Shaping an antibody against a rhodanese-like protein

An arginine near the end of a helix marks the site we are looking at, and both chains of our starting antibody reach for it. The target is a rhodanese-like domain-containing protein from Pseudomonadota, and the binder is an antibody Fv.

Here is the target: MGKALLDRARQRAQLFDVNFAGLVYPSEAWSLFRSGLAALIDVRTSEERKYVGRVPDTQHVPWRAGSNMAINPKFLQQIKGIAPKEAVVLLLSRSGGRSTEATEALAKAGYENAFSVLEGFEGELDNHQQRGTYNGWRYSKLPWIQD

And here is the starting design: VH: EVQLVESGGGLVQPGGSLRLSCAASGFTLSDFVMNWVRQAPGKGLEWVGEIKQNVNIVTTHYAESVKGRFTISRDDSKNSLYLQMNSLKTEDTAVYYCARLIALGLDDDDEELIMGPWGQGTTVTVSS VL: DIVMTQTPLSLSVTPGQPASISCKSSQSLALYDDGNDLNWVLQKPGQSPQRLIYEVSNRDSGVPDRFSGSGSGTDFTLKISRVEAEDVGVYYCMQHLYLPTFGQGTKLEIK

In silico complex, binder last:
Amino acid sequence: MGKALLDRARQRAQLFDVNFAGLVYPSEAWSLFRSGLAALIDVRTSEERKYVGRVPDTQHVPWRAGSNMAINPKFLQQIKGIAPKEAVVLLLSRSGGRSTEATEALAKAGYENAFSVLEGFEGELDNHQQRGTYNGWRYSKLPWIQD
Amino acid sequence: EVQLVESGGGLVQPGGSLRLSCAASGFTLSDFVMNWVRQAPGKGLEWVGEIKQNVNIVTTHYAESVKGRFTISRDDSKNSLYLQMNSLKTEDTAVYYCARLIALGLDDDDEELIMGPWGQGTTVTVSS
Amino acid sequence: DIVMTQTPLSLSVTPGQPASISCKSSQSLALYDDGNDLNWVLQKPGQSPQRLIYEVSNRDSGVPDRFSGSGSGTDFTLKISRVEAEDVGVYYCMQHLYLPTFGQGTKLEIK
């Protein structure tokens, strides 16, 4: 079950033409995380976690932070403090963009089992510039909390 | 052979404390989400709490009925799971099981690990 | 919390006859593709619980093929095609999509 799930995720690396281990949908990420098979790391800002909501029990290492949304210069150092290079690591962003960038950075640093979470926490924009109307973690009704 | 053996049950007065143990053999306890489940006399199964580890983070969760009173812990060197029960109430009277409820794994033997073992249970009686 | 509701709560069956147990969840148990996190647990008289079926329809090792599970989303069914004496016990549906919850249990007895 878990191996088959990750094998599908790895096959998506070719489909999406990415330079890291693969991609998972939100429900796949939750299944791996819920079962203890993977780390799930939120790479959104602290403000997003507080005001938009967050997945319970996730680790937090922002990929971009501050008013300019500059890349976090300590990102790799902070990831090394919570996960060894051999670990299965899933990165979650707002809609998949930041997590894909962050996953590429991990792969270049030797993380051979790093995956980006497709669709993200809020989902992609629809034709009315709204999120959460057709995909995303919350749209899928997966567990989430807010302050 | 995969086994779970609970111990530490007994008779205790309301407001008292008791610590249950669960010894695991045949698998590494920290690789799985481990649960305590209880069953009051003549009643159904009630989930009590869980402990899991995602890489370097250990998290616990509890049923609302026991939150703040019960604590789950693990001793990896003894491959053992514990339930510390404080401020016990008569409604905590039950048989307590440790169990592996989630059987998702990464190796080719996932399907054979699906037989999530339950222990034999240990009885806790809370009465005056 | 995800509430699991079973019907009936008690079932008395003549040996050789079929039995059917319904489980309804307060929210969808669907995961990726067609996956649903719905499991069945059996507790025989005087014994510890044991898992019977996982992910709706997959029988655990050693479970006879007269047991079958079906359903999706919020509605699930356990069927026993021909009830035998050793099937006596209490059947629970259970989910672990998030914090685990059990149905009330269905007691199966032989007439």
């Amino acid at each position: 079950m878990g191996k088959a799930l990750l094998d599908r995720a790895r096959q998506r690396a070719q489909l999406f033409d990415v330079n890291f281990a693969g991609l998972v949908y939100p429900s796949e990420a939750w299944s791996l995380f819920r079962s203890g098979l993977a780390a799930l790391i939120d790479v959104r800002t602290s403000e997003e976690r507080k005001y938009v909501g967050r997945v319970p029990d996730t680790q937090h290492v922002p990929w971009r932070a501050g008013s300019n949304m500059a890349i976090n210069p300590k990102f790799l150092q902070q990831i090394k403090g919570i996960a060894p290079k051999e670990a299965v690591v899933l990165l979650l962003s707002r809609s998949g963009g930041r997590s894909t960038e962050a996953t590429e950075a991990l792969a270049k640093a030797g993380y051979e089992n790093a995956f980006s979470v497709l669709e993200g926490f809020e989902g992609e924009l629809d034709n009315h510039q709204q999120r959460g109307t057709y995909n995303g973690w919350r749209y899928s009704k997966l567990p989430w909390i807010q302050d | 052979e995969v086994q779970l053996v609970e111990s530490g049950g007994g008779l205790v007065q309301p407001g008292g404390s008791l610590r249950l143990s669960c010894a695991a053999s045949g698998f590494t306890l920290s690789d799985f989400v481990m649960n305590w489940v209880r069953q009051a006399p003549g009643k159904g199964l009630e989930w009590v709490g869980e402990i899991k580890q995602n890489v370097n983070i250990v998290t616990t969760h509890y049923a609302e009925s026991v939150k703040g009173r019960f604590t789950i812990s693990r001793d990896d060197s003894k491959n053992s799971l514990y339930l510390q029960m404080n401020s016990l109430k008569t409604e905590d009277t039950a048989v307590y099981y440790c169990a592996r409820l989630i059987a998702l794994g990464l190796d080719d033997d996932d399907e054979e690990l699906i037989m999530g073992p339950w222990g034999q249970g240990t009885t806790v009686t809370v009465s005056s | 919390d995800i509430v699991m509701t079973q019907t009936p709560l008690s079932l008395s069956v003549t040996p050789g006859q079929p039995a059917s147990i319904s489980c309804k969840s307060s929210q969808s148990l669907a995961l990726y593709d067609d996956g649903n996190d719905l499991n069945w647990v059996l507790q025989k008289p005087g014994q510890s619980p044991q898992r019977l079926i996982y992910e709706v329809s997959n029988r655990d090792s050693g479970v006879p093929d007269r047991f079958s599970g079906s359903g999706s989303g919020t509605d699930f069914t356990l069927k026993i095609s021909r009830v035998e004496a050793e099937d006596v016990g209490v059947y629970y549906c259970m989910q672990h999509l998030y914090l685990p919850t059990f149905g009330q249990g269905t007691k199966l007895e032989i007439k």

Every structure and outcome reflects a computer model's reading of the interface, with nothing measured at the bench. H: and L: mark the binder's heavy and light chains, target residues carry no prefix, and numbering runs sequentially along each chain. Each trial starts from the best design so far, the incumbent, and is compared with it.

Trial 1 is H:Asn54→Met, in CDR-H2. The asparagine rests against Phe33 and hydrogen-bonds to the backbone of Phe33 and Ala38. The design ranks far worse. Methionine cannot be placed with confidence, but the likely cost is losing a short amide that pairs with target backbone.

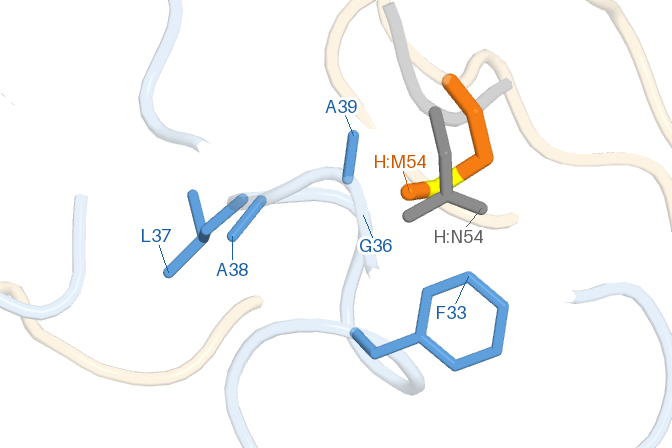
H:Asn54→Met beside Phe33, Gly36 and Ala38, with the old side chain gray, the new one orange and target residues blue. The close-ups each come from a single predicted structure, whose polar contacts are dashed; the text goes by what most predictions agree on, which may be fewer bonds.

Trial 2, H:Leu106→Asp, changes a CDR-H3 leucine lying against Gly2 and Leu37. This is predicted to diminish binding. Aspartate only grazes Lys3, and a charged group is probably a poor substitute beside the nonpolar Leu37.

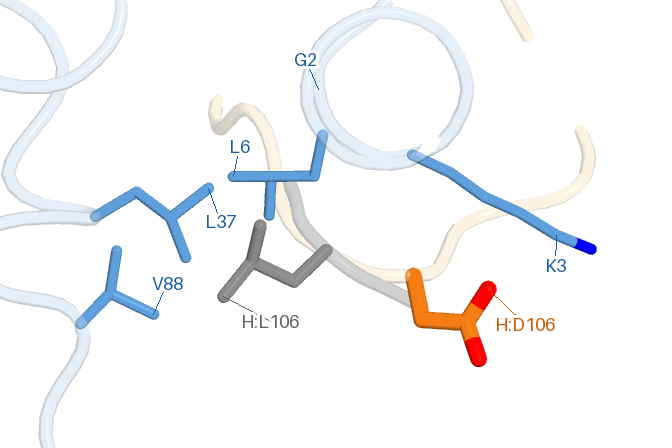
H:Leu106→Asp with Gly2, Lys3, Leu6 and Leu37.

Trial 3, H:Ile102→Gly, removes a CDR-H3 side chain that touches Arg34 and Ser35. The ranking is essentially unchanged. Glycine makes no lasting contact, while H:Asn54 picks up Gly36, so the isoleucine seems to contribute little. The incumbent stays.

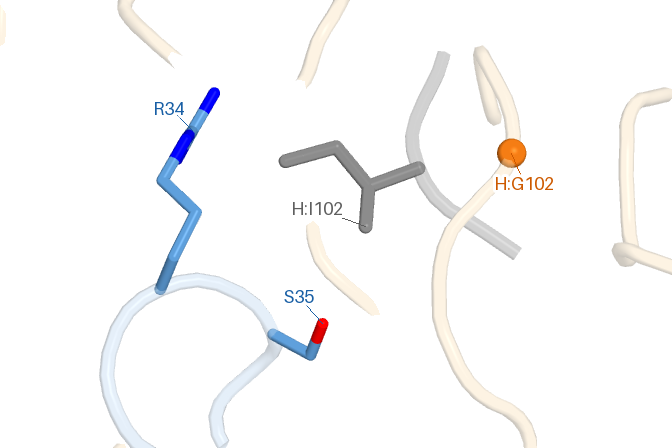
H:Ile102→Gly next to Arg34 and Ser35.

Trial 4 pairs H:Val33→Phe in CDR-H1 with L:Leu99→Ile in CDR-L3. The valine touches Ser35, and the leucine brushes Arg34. We expect a much weaker binder. Phenylalanine spreads across Arg34, Ser35 and Gly36, isoleucine holds no contact, and Arg34 trades its salt bridge with H:Glu50 for one with L:Asp37. The ring may crowd this spot, though neither replacement is tested alone.

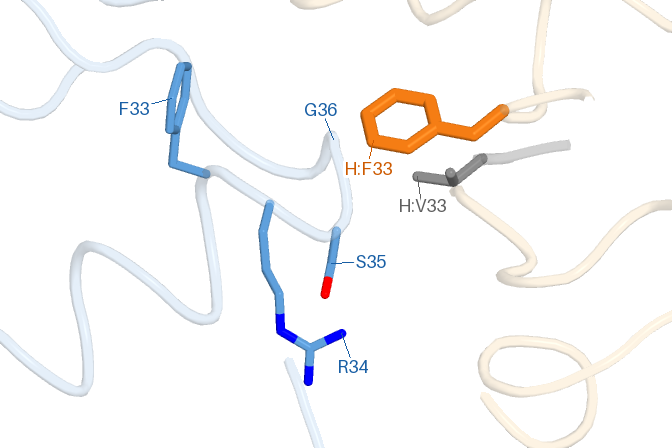
H:Val33→Phe with Arg34, Ser35 and Gly36.

Trial 5 combines H:Gly105→Arg in CDR-H3 with L:Leu97→Phe in CDR-L3. Both old residues hydrogen-bond through their backbones, to Gly2 and Trp30 respectively. The pair ranks higher and is carried forward. Arginine gives up the Gly2 bond and only skims the target, while phenylalanine keeps the Trp30 bond and settles against Leu142 and Pro143. That nonpolar contact is a plausible reason, but the credit belongs to the pair.

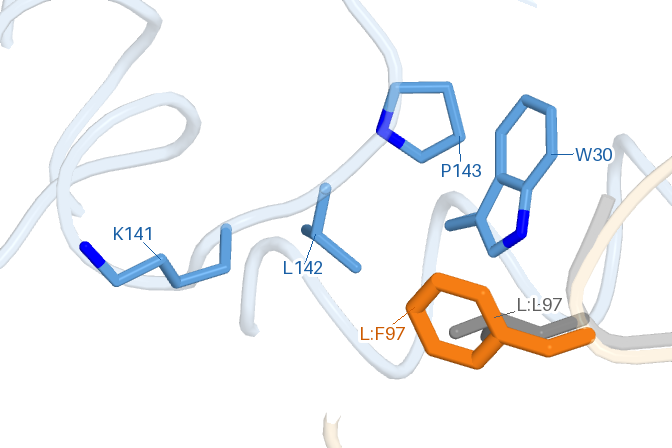
L:Leu97→Phe with Trp30, Leu142 and Pro143.

Trial 6 is H:Val55→Tyr, where the CDR-H2 valine sits among Ala39, Ala83 and Ala87. The replacement is predicted to boost binding and joins the incumbent. Tyrosine keeps those contacts, adds Ala38 and Pro84, and hydrogen-bonds to the backbone of Leu37 and Val88. The small alanines apparently leave room for a ring with a polar tip.

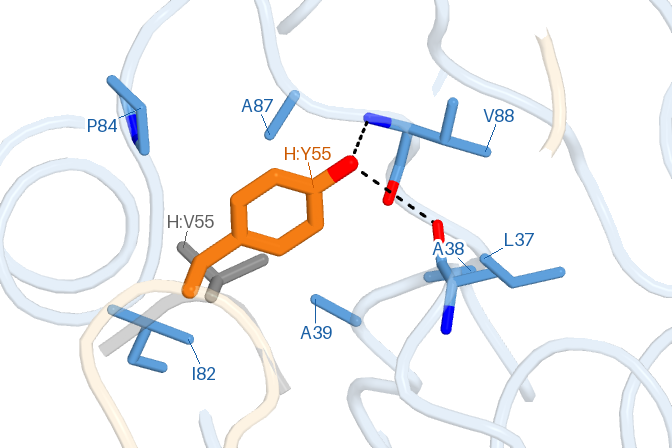
H:Val55→Tyr among Leu37, Ala39, Pro84, Ala87 and Val88.

Trial 7 makes H:Asn54→Ser and L:Phe97→Tyr. The asparagine bonds to Phe33 and Ala38, and the phenylalanine covers Leu142 and Pro143. This design ranks far lower. Serine retains only the Ala38 bond, and tyrosine only the backbone bond to Trp30. Serine may be too short and the tyrosine hydroxyl unwelcome on a nonpolar patch, but we cannot separate the two effects.

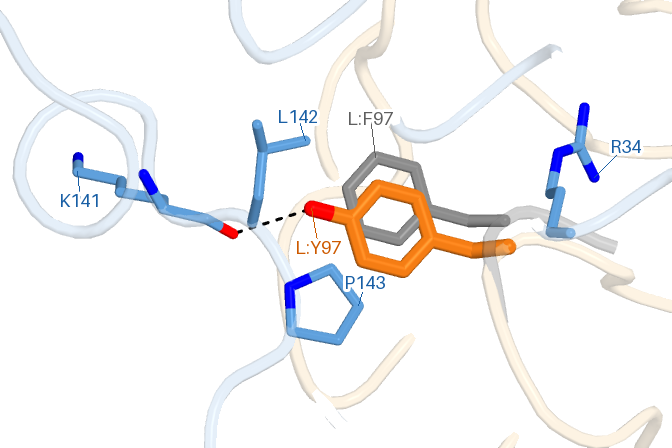
L:Phe97→Tyr near Lys141, Leu142 and Pro143.

Trial 8 couples H:Asn54→Val, at that same backbone-bonding asparagine, with H:Leu106→Trp, where leucine touches Gly2, Leu6 and Leu37. The result is expected to be a weaker binder. Valine touches Gly36, Ala38 and Ala39 without hydrogen bonds. Tryptophan adds Leu32 and Val88 and bonds to the Leu37 backbone, while H:Tyr55 loses its own bond there. The lost hydrogen bonds may outweigh the extra packing.

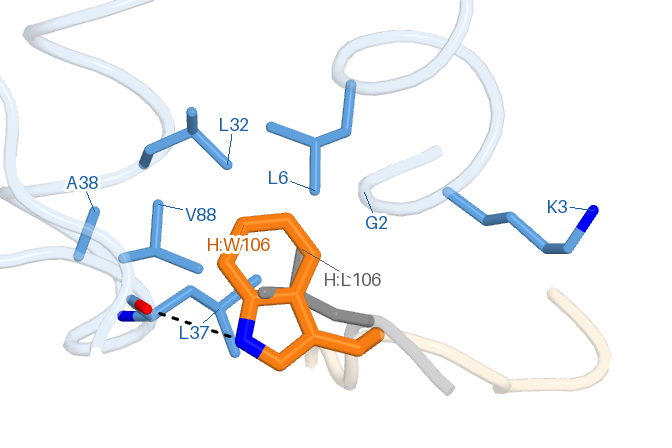
H:Leu106→Trp with Leu6, Leu32, Leu37 and Val88.

Trial 9 brings H:Asn56→Met in CDR-H2 and L:Asp37→Glu in CDR-L1. The asparagine bonds to the backbone of Gly81 and Ile82, and the aspartate now forms a salt bridge with Arg34. The design ranks about level with the incumbent and is not kept. Glutamate preserves the bridge, and methionine exchanges side-chain hydrogen bonds for contact from Gly81 to Pro84, perhaps an even trade.

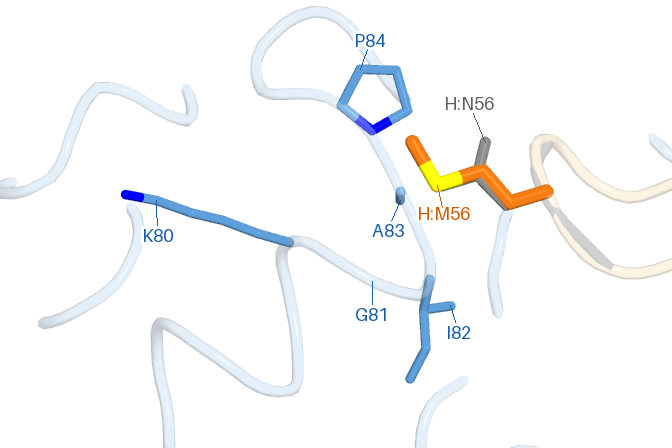
H:Asn56→Met along Gly81, Ile82, Ala83 and Pro84.

Trial 10, L:Leu31→Tyr, alters a CDR-L1 leucine in light contact with Ser27, Trp30, Arg34 and Leu142. It ranks lower. Tyrosine brushes only Ser27, and Arg34 changes partners, losing L:Asp37 and gaining H:Glu50. The larger ring may disturb its neighbors, but the contacts give no clear explanation.

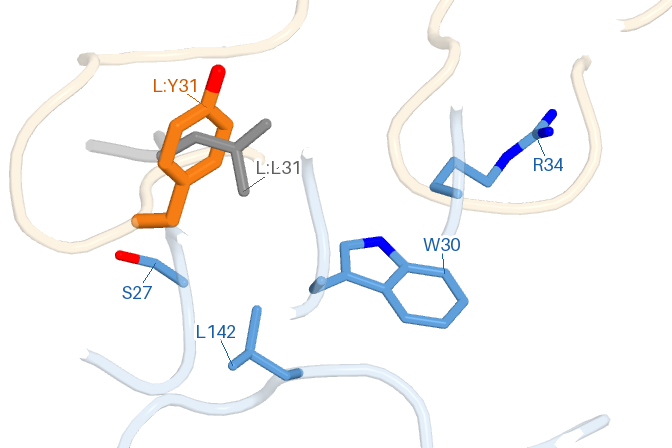
L:Leu31→Tyr with Ser27, Trp30, Arg34 and Leu142.

Trial 11 introduces H:Val33→Thr and L:Tyr32→Thr. The valine meets Ser35, and the CDR-L1 tyrosine lies across Met1, Leu5, Glu28 and Ser31. Together they are predicted to diminish binding. Both threonines make only glancing contact. Losing the broad ring could account for this, although the heavy-chain replacement may contribute.

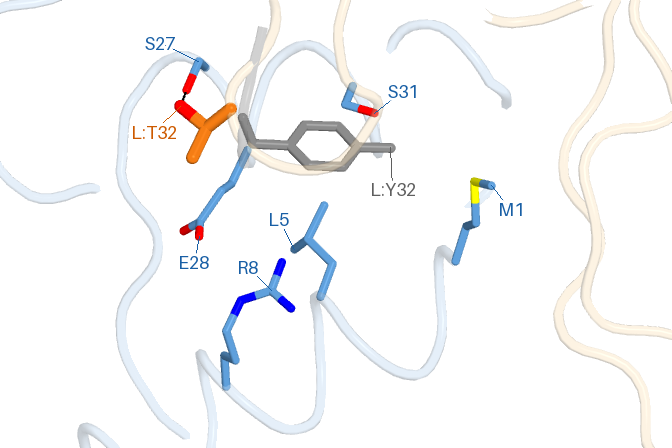
L:Tyr32→Thr with Met1, Leu5, Glu28 and Ser31.

Trial 12 changes neighbors, L:Phe97→Val and L:Tyr98→Ile, whose rings between them cover Trp30, Pro56, Leu142 and Pro143. The design ranks much worse. That packing disappears, leaving these positions with only backbone hydrogen bonds to Trp30 and Arg34. Short, branched side chains probably cannot span this surface.

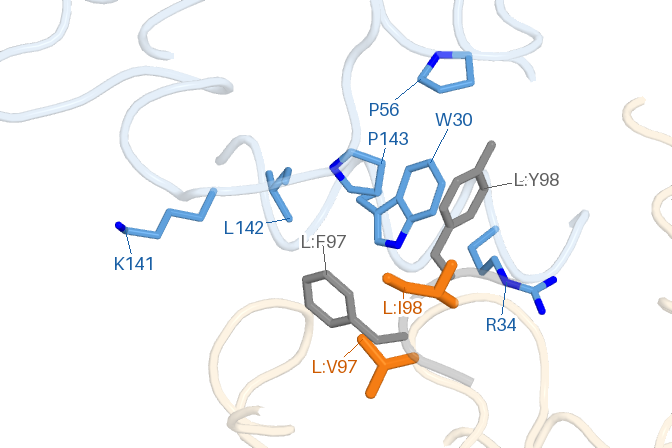
L:Phe97→Val and L:Tyr98→Ile with Trp30, Pro56, Leu142 and Pro143.

Trial 13, H:Tyr55→Ile, replaces the ring that fills the alanine patch and bonds to Leu37 and Val88. A far weaker binder is expected. Isoleucine keeps most of the nonpolar contacts but neither bond, and H:Asn56 next door also loses hydrogen bonds. As with valine, nonpolar contact alone seems a poor match for tyrosine's reach and hydroxyl.

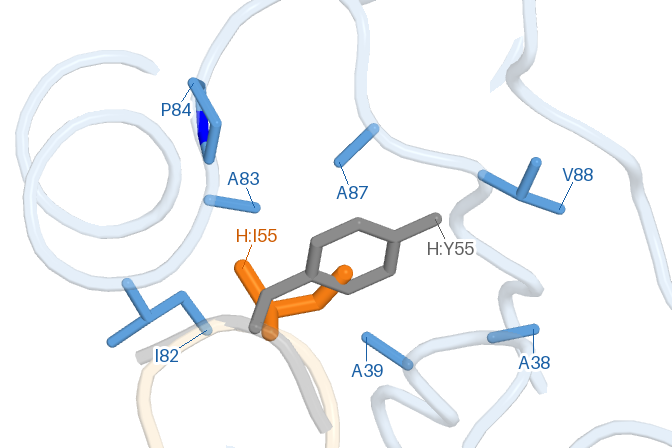
H:Tyr55→Ile among Ala39, Ala83, Pro84 and Ala87.

Trial 14 is L:Tyr98→Lys, at the ring resting on Trp30, Pro56 and Pro143. This one ranks worse. Lysine holds only Pro143, which suggests that a flat aromatic face suits the tryptophan and prolines better than a flexible, charged chain.

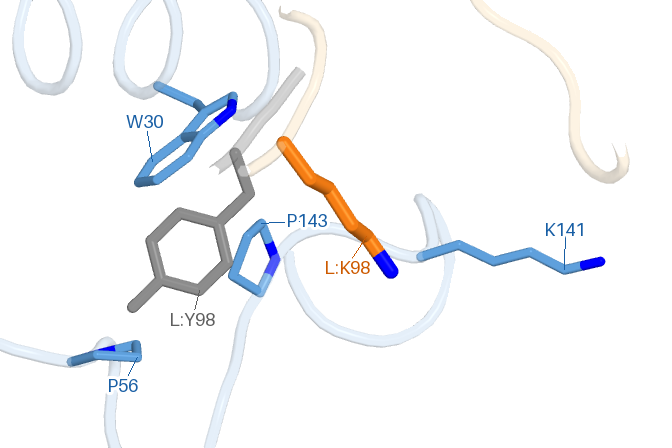
L:Tyr98→Lys with Trp30, Pro56 and Pro143.

Trial 15 combines L:Gly35→Lys in CDR-L1 with L:His96→Glu in CDR-L3. The glycine has no stable contact, and the histidine's backbone bonds to Arg34. The design is expected to be a stronger binder and becomes the incumbent. Lysine reaches Met1, and glutamate keeps the backbone bond. Negative charge near Arg34 might help, but no new salt bridge appears, and neither replacement is isolated.

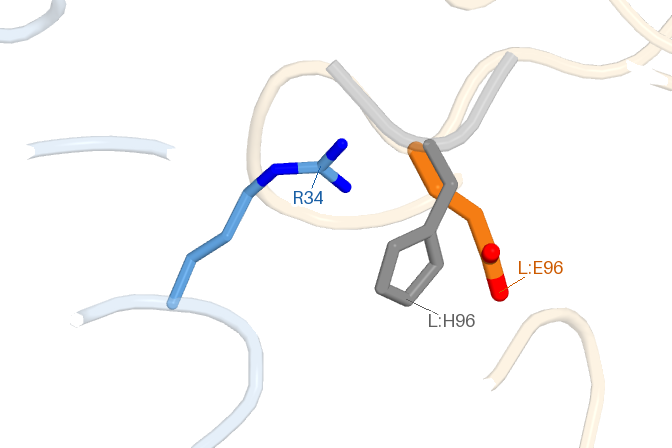
L:His96→Glu beside Arg34.

The best design overall carries H:Val55→Tyr, H:Gly105→Arg, L:Gly35→Lys, L:His96→Glu and L:Leu97→Phe. It ranks far higher than the start, and its interface is predicted with confidence.

Here is its sequence: VH: EVQLVESGGGLVQPGGSLRLSCAASGFTLSDFVMNWVRQAPGKGLEWVGEIKQNYNIVTTHYAESVKGRFTISRDDSKNSLYLQMNSLKTEDTAVYYCARLIALRLDDDDEELIMGPWGQGTTVTVSS VL: DIVMTQTPLSLSVTPGQPASISCKSSQSLALYDDKNDLNWVLQKPGQSPQRLIYEVSNRDSGVPDRFSGSGSGTDFTLKISRVEAEDVGVYYCMQEFYLPTFGQGTKLEIK

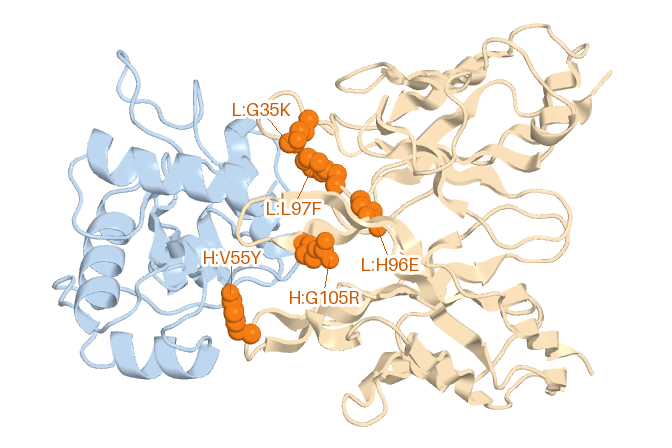
The whole final complex, with the target pale blue, the binder pale orange and side chains that differ from the start as orange spheres.

So what does this target want? In CDR-H2, the predictions favor side chains that hydrogen-bond to its backbone: H:Asn54 at Phe33 and Ala38, and H:Tyr55 reaching across the alanines to Leu37 and Val88. In CDR-L3, they favor rings over Trp30, Pro56, Leu142 and Pro143, with direct evidence for L:Tyr98 and evidence from paired replacements for L:Phe97. They also favor keeping the nonpolar H:Leu106 beside Leu37 and, less certainly, the ring of L:Tyr32. Arg34 has an acidic partner in both the starting and final designs, while H:Ile102 and H:Asn56 appear tolerant of change.

The predictions argue against giving up the H:Asn54 amide, exchanging the contacting rings for branched or charged side chains, and putting an acid in place of H:Leu106. They also discourage a bulky ring in place of L:Leu31 or, possibly, H:Val33.